The surface this minibinder covers on YbgF, a Tol-Pal system protein from Desulfovibrio, is mostly helical, with leucines, isoleucines and aromatic rings set among polar and charged side chains.

Target sequence: MPVTDEKAAYQAGLDLILSGRLDEGMARMQALLDQHPSGAYAANAEYWLGEALSSQGRNEEALKHFRNVEARYPKHHKNADALLRTGMILRQQGDAAGAGKAFRQVVQRFPASAAAAIIRKKGLVQP

Starting binder, 64 residues: MKEDYKVLREYLENDGGVLTLDEILEMIEEAKRRHPHLTDPSKYTIRFIMENGKLRVIIVPINQ

Here is the predicted structure of the unmutated complex.
């Protein structure tokens, strides 16, 4: 019965992450991905793994997970968020070209997204 | 659950909104700064609410 609802498992993992219990939440998200790699919450779980790792300062691992959102769930709306976060991390690392590419993809592919609005407001896309 | 993140989860899942984990944690820290004498986490709970279409964090004391 513990693996009865993919949504409930995702919510439990997310609550752990949001409360700062990052390692426990990440383990739950990874288990969800292992059990339901094409499930309704797989893209969300992948994204939050990236966020948790980024919050821990583990940016290369975070980038891998954000790229997996695109590679494995290319049509999912979390791609706008993952691309924004990818661009922000790359900019922080001094990779202006990679950051610009990621930000342009958000604006081009998800123009109505909150991520695109942030990019336009902060001037992160070059003409 | 007293530290129920239901409102935040629904915001993140349903609206497609973009809040990074660091932004969420900062919202919590800002709320704590408004109550600087509440230093013992066992004596209060963190609650997310929707107020006039905006997500906010409030600090709620736990009953004595």
């Amino acid at each position: 019965m513990p693996v009865t609802d993919e949504k409930a498992a995702y919510q439990a993992g997310l609550d752990l992450i949001l409360s700062g219990r990052l390692d426990e939440g990440m383990a739950r998200m990874q288990a969800l991905l292992d059990q339901h790699p094409s499930g309704a919450y797989a893209a969300n779980a992948e994204y939050w793994l990236g966020e948790a790792l980024s919050s821990q300062g583990r940016n290369e691992e975070a980038l891998k997970h954000f790229r997996n959102v695109e590679a494995r769930y290319p049509k999912h709306h979390k791609n706008a968020d993952a691309l924004l976060r990818t661009g922000m991390i790359l900019r922080q690392q001094g990779d202006a070209a990679g950051a610009g590419k990621a930000f342009r993809q958000v604006v081009q592919r998800f123009p109505a997204s909150a991520a695109a609005a942030i990019i336009r407001k902060k001037g992160l896309v070059q003409p | 659950m007293k530290e129920d993140y239901k409102v935040l989860r629904e915001y993140l899942e349903n609206d497609g909104g973009v809040l990074t984990l660091d932004e969420i944690l900062e919202m919590i820290e800002e709320a704590k700064r408004r109550h600087p004498h509440l230093t013992d986490p066992s004596k209060y709970t963190i609650r997310f609410i929707m107020e006039n279409g905006k997500l906010r964090v409030i600090i709620v004391p736990i009953n004595q």

The binder's first helix lies against target residues Tyr10 to Ser19 and Trp48. The following loop reaches target Asp81, Leu84 and Ile118, and the second helix begins near target Glu51 and Ser55. None of these binders has been made or assayed; structures and outcomes alike are computed. Each mutant is compared with the parent, the best design so far.

What does R9V do in the binder's first helix?

Prediction: Predicted binding is about the same, and the parent stays. Arg9 lies against target Gln11 and Leu14 and forms a salt bridge with target Asp15; valine reaches only Leu14. Binder Tyr5 also leaves that aspartate, but binder Met1 moves against it, which may compensate.

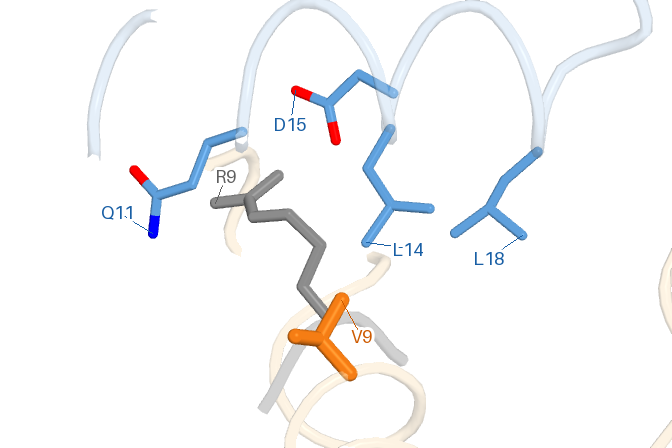
R9V beside target Gln11, Leu14 and Asp15, with the old side chain gray, the new one orange and target residues blue. Dashes in these pictures mark polar contacts in a single prediction; some don't hold up in repeat predictions, and the text doesn't count them.

How does L21E, in the second helix, fare?

Prediction: Predicted affinity is far lower. Leu21 nestles among target Ile17, Leu18, Glu51 and Ser55, whereas the mutant cannot be placed reliably on the target. A carboxylate is probably costly to bury beside hydrophobic side chains and another glutamate.

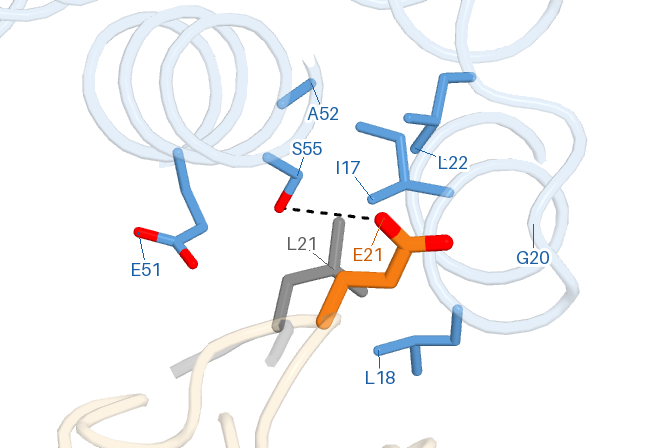
L21E among target Ile17, Leu18, Glu51 and Ser55.

What if D22N removes the charge next door?

Prediction: Predicted binding hardly changes, so Asp22 stays. Its hydrogen bond to target Ser55 fades to a glancing contact with asparagine, suggesting that this bond contributes little.

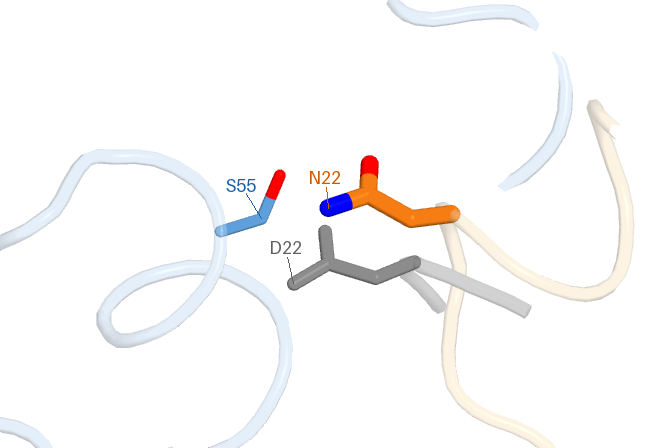
D22N beside target Ser55.

What happens when L8G removes a side chain from the first helix?

Prediction: The mutant has similar predicted affinity and is not kept. Target Leu18 loses binder Leu8, and binder Tyr5 loses its contacts too. Binder Leu25 and Ile28 settle against Leu18 instead, so the second helix may make up the loss.

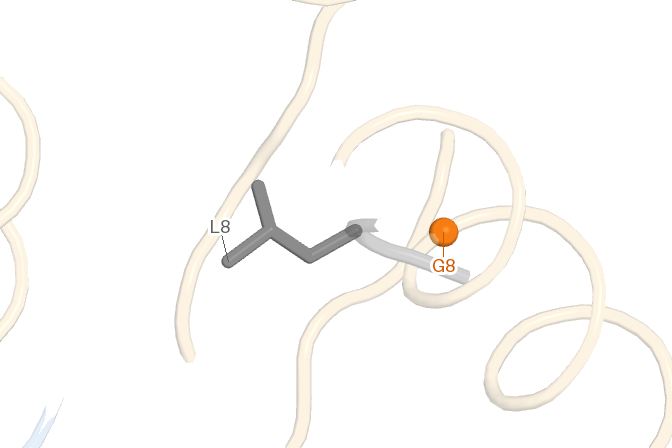
L8G, with the old binder laid onto the new pose and no target residue near enough to draw.

What comes of shortening an acidic side chain in the first helix with E13D?

Prediction: Predicted binding is stronger, and this mutant becomes the parent. Glu13 simply rests against target Tyr10. Asp13 keeps that contact, hydrogen-bonds to target Tyr10 and Asn44, and makes a backbone hydrogen bond to target His77. Binder Leu12 gains a backbone hydrogen bond to target Lys78, and binder Leu21 reaches target Leu22. The shorter side chain seems to position its carboxylate better and let the helix sit closer.

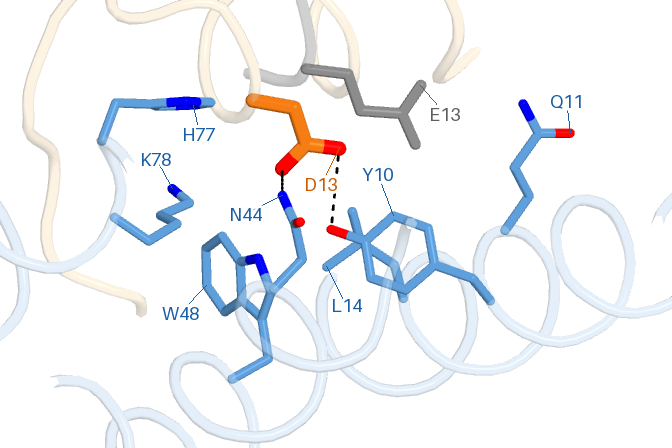
E13D with target Tyr10, Asn44, His77 and Lys78.

How does the second helix take L25R?

Prediction: Predicted affinity is higher, and the edit is carried forward. Leu25 only grazes target Leu18, and arginine grazes both Leu18 and Ser19. A few contacts elsewhere disappear, including the hydrogen bond from binder Asp22 to target Ser55. The contacts do not explain the gain.

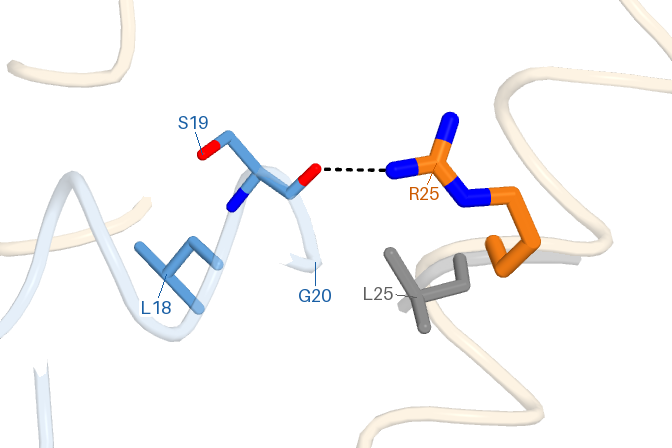
L25R near target Leu18 and Ser19.

What does an aromatic ring do in the first helix, as L8F?

Prediction: Predicted binding is much weaker. Leu8 sits against target Leu18, but with phenylalanine no dependable binding arrangement emerges. Since glycine is tolerated here in an earlier parent, excess bulk is a likelier cause than the loss of leucine.

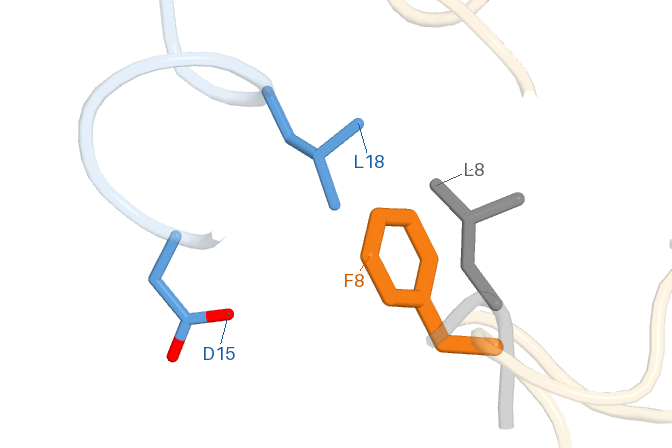
L8F laid onto the parent's pose, near target Asp15 and Leu18.

What if V18I adds one carbon in the binder's loop?

Prediction: This mutant has far lower predicted affinity. Val18 fits against target Asp81, Leu84, Ala115 and Ile118; isoleucine trades Ile118 for Ala114. The site may be sized closely for valine, forcing a larger residue to sit differently.

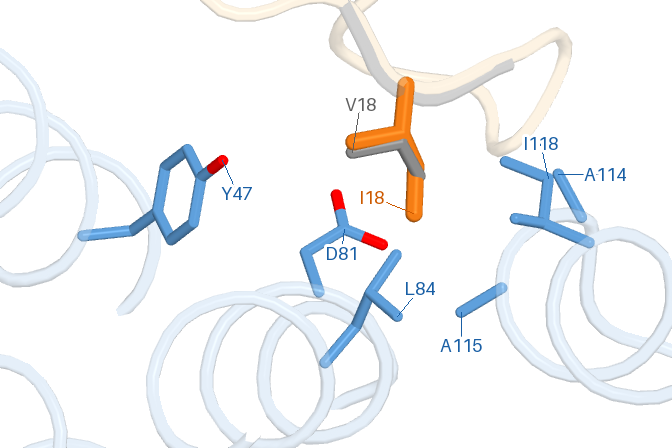
V18I among target Asp81, Leu84, Ala114, Ala115 and Ile118.

And L19T, one step along the loop?

Prediction: Predicted binding is far weaker. Leu19 has no lasting target contact, while threonine touches target Asp81 and makes a backbone hydrogen bond to target Tyr47. However, the binder shifts, its Asp13 losing target Asn44 and its Tyr5 losing target Asp15. Leucine may help hold the loop in shape.

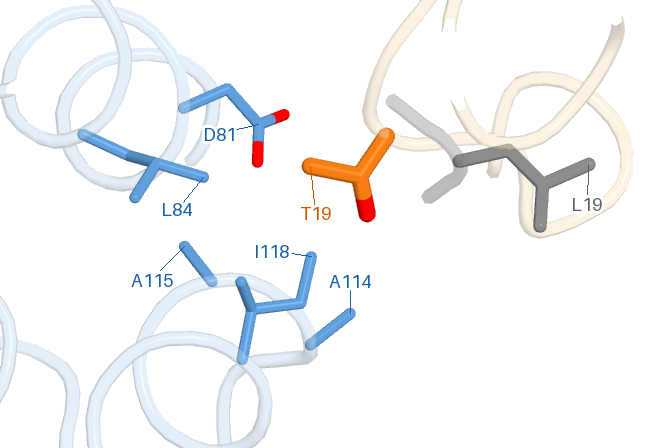
L19T near target Asp81, Leu84 and Ile118, with the old binder laid onto the new pose.

What does E3T do near the binder's N-terminus?

Prediction: Predicted binding is stronger, making this the new parent. Glu3 only brushes target Ser19, and threonine has no consistent partner on the target, so the contacts leave the improvement unexplained.

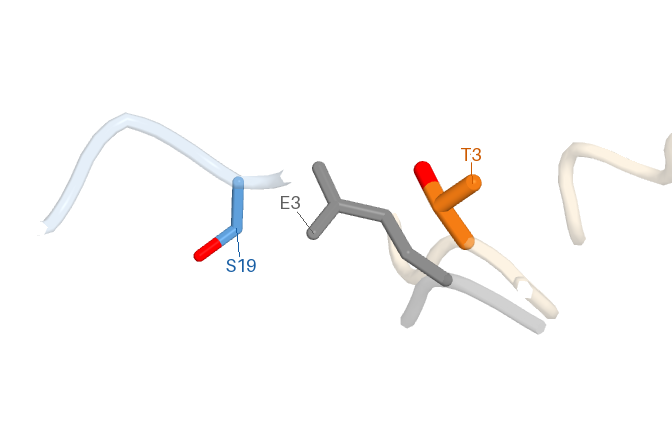
E3T near target Ser19.

What follows from adding a charge to the second helix with I28K?

Prediction: Predicted affinity is essentially unchanged, and the parent stands. Ile28 makes no regular target contact, and lysine just skims target Leu18 and Ser19. Binder Tyr5 gains a hydrogen bond to the backbone of Leu18, and binder Leu12 also meets that leucine, without evident benefit.

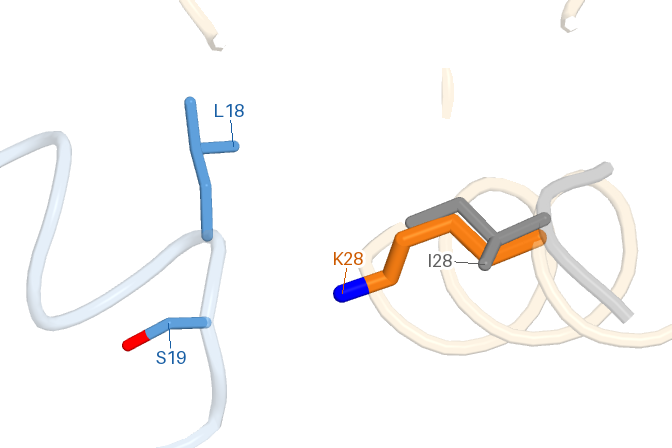
I28K near target Leu18 and Ser19.

How about K32V, farther along that helix?

Prediction: Predicted binding stays level, and the edit is not kept. Neither side chain engages the target steadily. Binder Asp13 loses its backbone hydrogen bond to target His77 at no apparent cost.

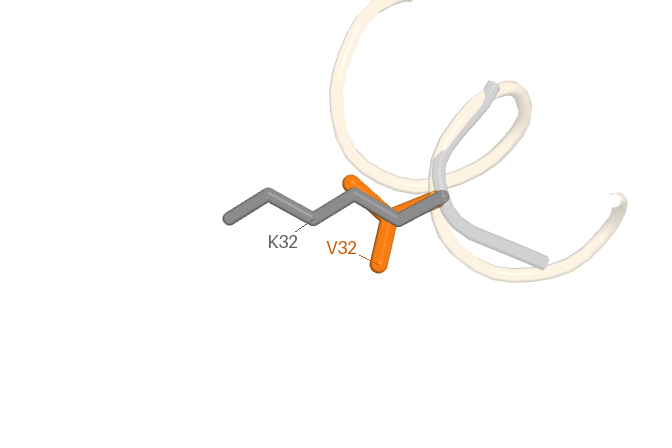
K32V, with no target residue close enough to show.

What happens when D15I makes a binder loop residue hydrophobic?

Prediction: Predicted affinity is lower. Binder Asp15 lies near the like charge of target Asp81, but it also touches target Ser113 and hydrogen-bonds to the backbone of target Ala114. Isoleucine keeps none of these contacts, and the bond from binder Asp13 to target His77 goes too. The losses apparently outweigh any relief from repulsion.

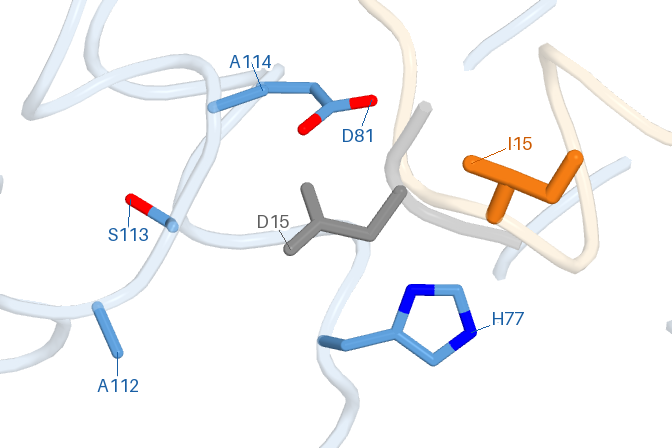
D15I with target His77, Asp81, Ser113 and Ala114.

What does Y5L do in the first helix?

Prediction: The result is weaker predicted binding. Tyr5 spans target Asp15, Leu18 and Ser19, while leucine misses Ser19. Binder Leu12 gains a contact with target Leu18, but in this parent the broad ring seems to cover the patch better.

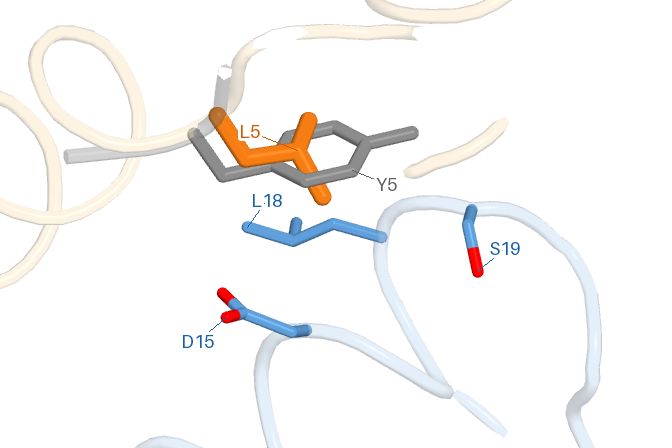
Y5L against target Asp15, Leu18 and Ser19.

What about a neutral, polar residue in the binder's loop, through D15Q?

Prediction: Predicted binding is weaker. Like isoleucine, glutamine loses hold of target Ser113 and Ala114. Polarity alone appears insufficient; aspartate's short carboxylate probably suits the backbone hydrogen bond.

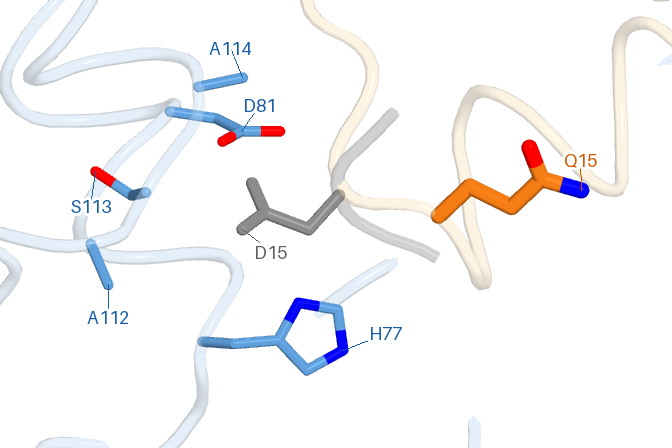
D15Q with target Asp81, Ser113 and Ala114.

How does R9Y fare in the first helix?

Prediction: Predicted affinity is much lower. Arg9 lies along target Gln11 and Leu14 and pairs with target Asp15, whereas the mutant finds no well-defined position. Tyrosine cannot form the salt bridge, and its rigid ring may fit poorly.

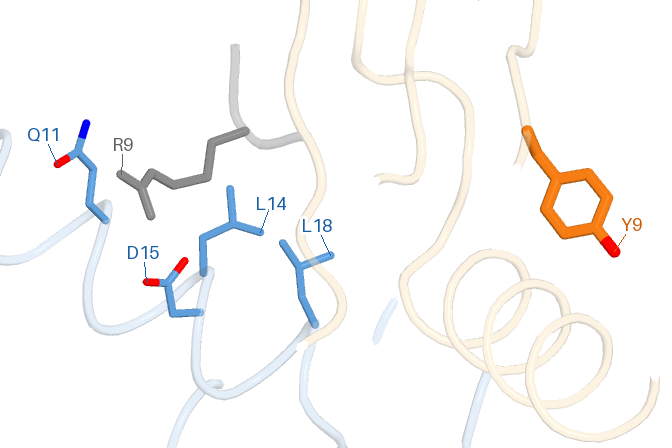
R9Y laid onto the parent's pose, beside target Gln11, Leu14 and Asp15.

What does R9V do now that the parent carries E3T, E13D and L25R?

Prediction: Predicted binding is far weaker, although the same edit is neutral in the starting binder. Valine gives up target Gln11 and the salt bridge to target Asp15, and now scarcely reaches target Leu14. Binder Met1 does not step in this time. The cost of losing arginine may depend on how well the rest of the binder can adjust.

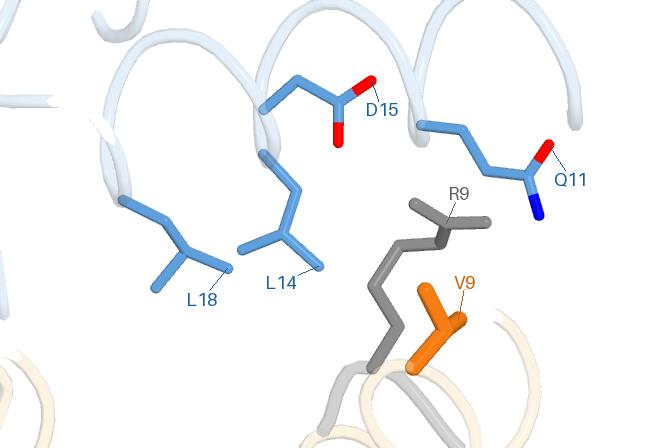
R9V with target Gln11, Leu14, Asp15 and Leu18.

The best design combines E3T, E13D and L25R, and its predicted binding is far stronger than that of the starting binder, with a confidently modelled interface.

Final sequence: MKTDYKVLREYLDNDGGVLTLDEIREMIEEAKRRHPHLTDPSKYTIRFIMENGKLRVIIVPINQ

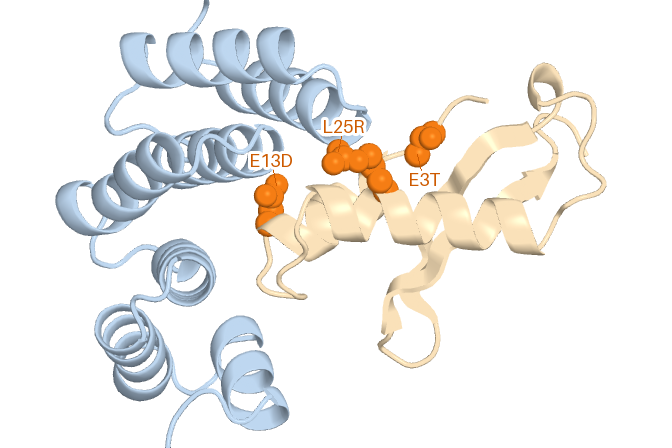
The final complex, with the target pale blue, the binder pale orange and the side chains changed by E3T, E13D and L25R as orange spheres.

Against this target, the predictions favor well-fitted hydrophobic residues flanked by specific polar contacts. The hydrophobic set comprises binder Leu21 beside target Ile17 and Leu18, binder Val18 against target Leu84 and Ile118, and binder Tyr5 across target Leu18 and Ser19. The favored polar residues are arginine at binder position 9 for target Asp15, aspartate at 13 for target Tyr10 and Asn44, and aspartate at 15 for the backbone of target Ala114. Binder Leu12 and Thr20 also contact target Trp48 and Arg85, respectively, though no mutant tests them. At the binder's margins, Thr3 and Arg25 are favored for unclear reasons.

The predictions argue against a negative charge at binder position 21, extra bulk at 8 or 18, and swapping Arg9 or the loop's Asp15 for an uncharged residue. They also favor leaving binder Leu19 in place, even though it makes no lasting contact with the target.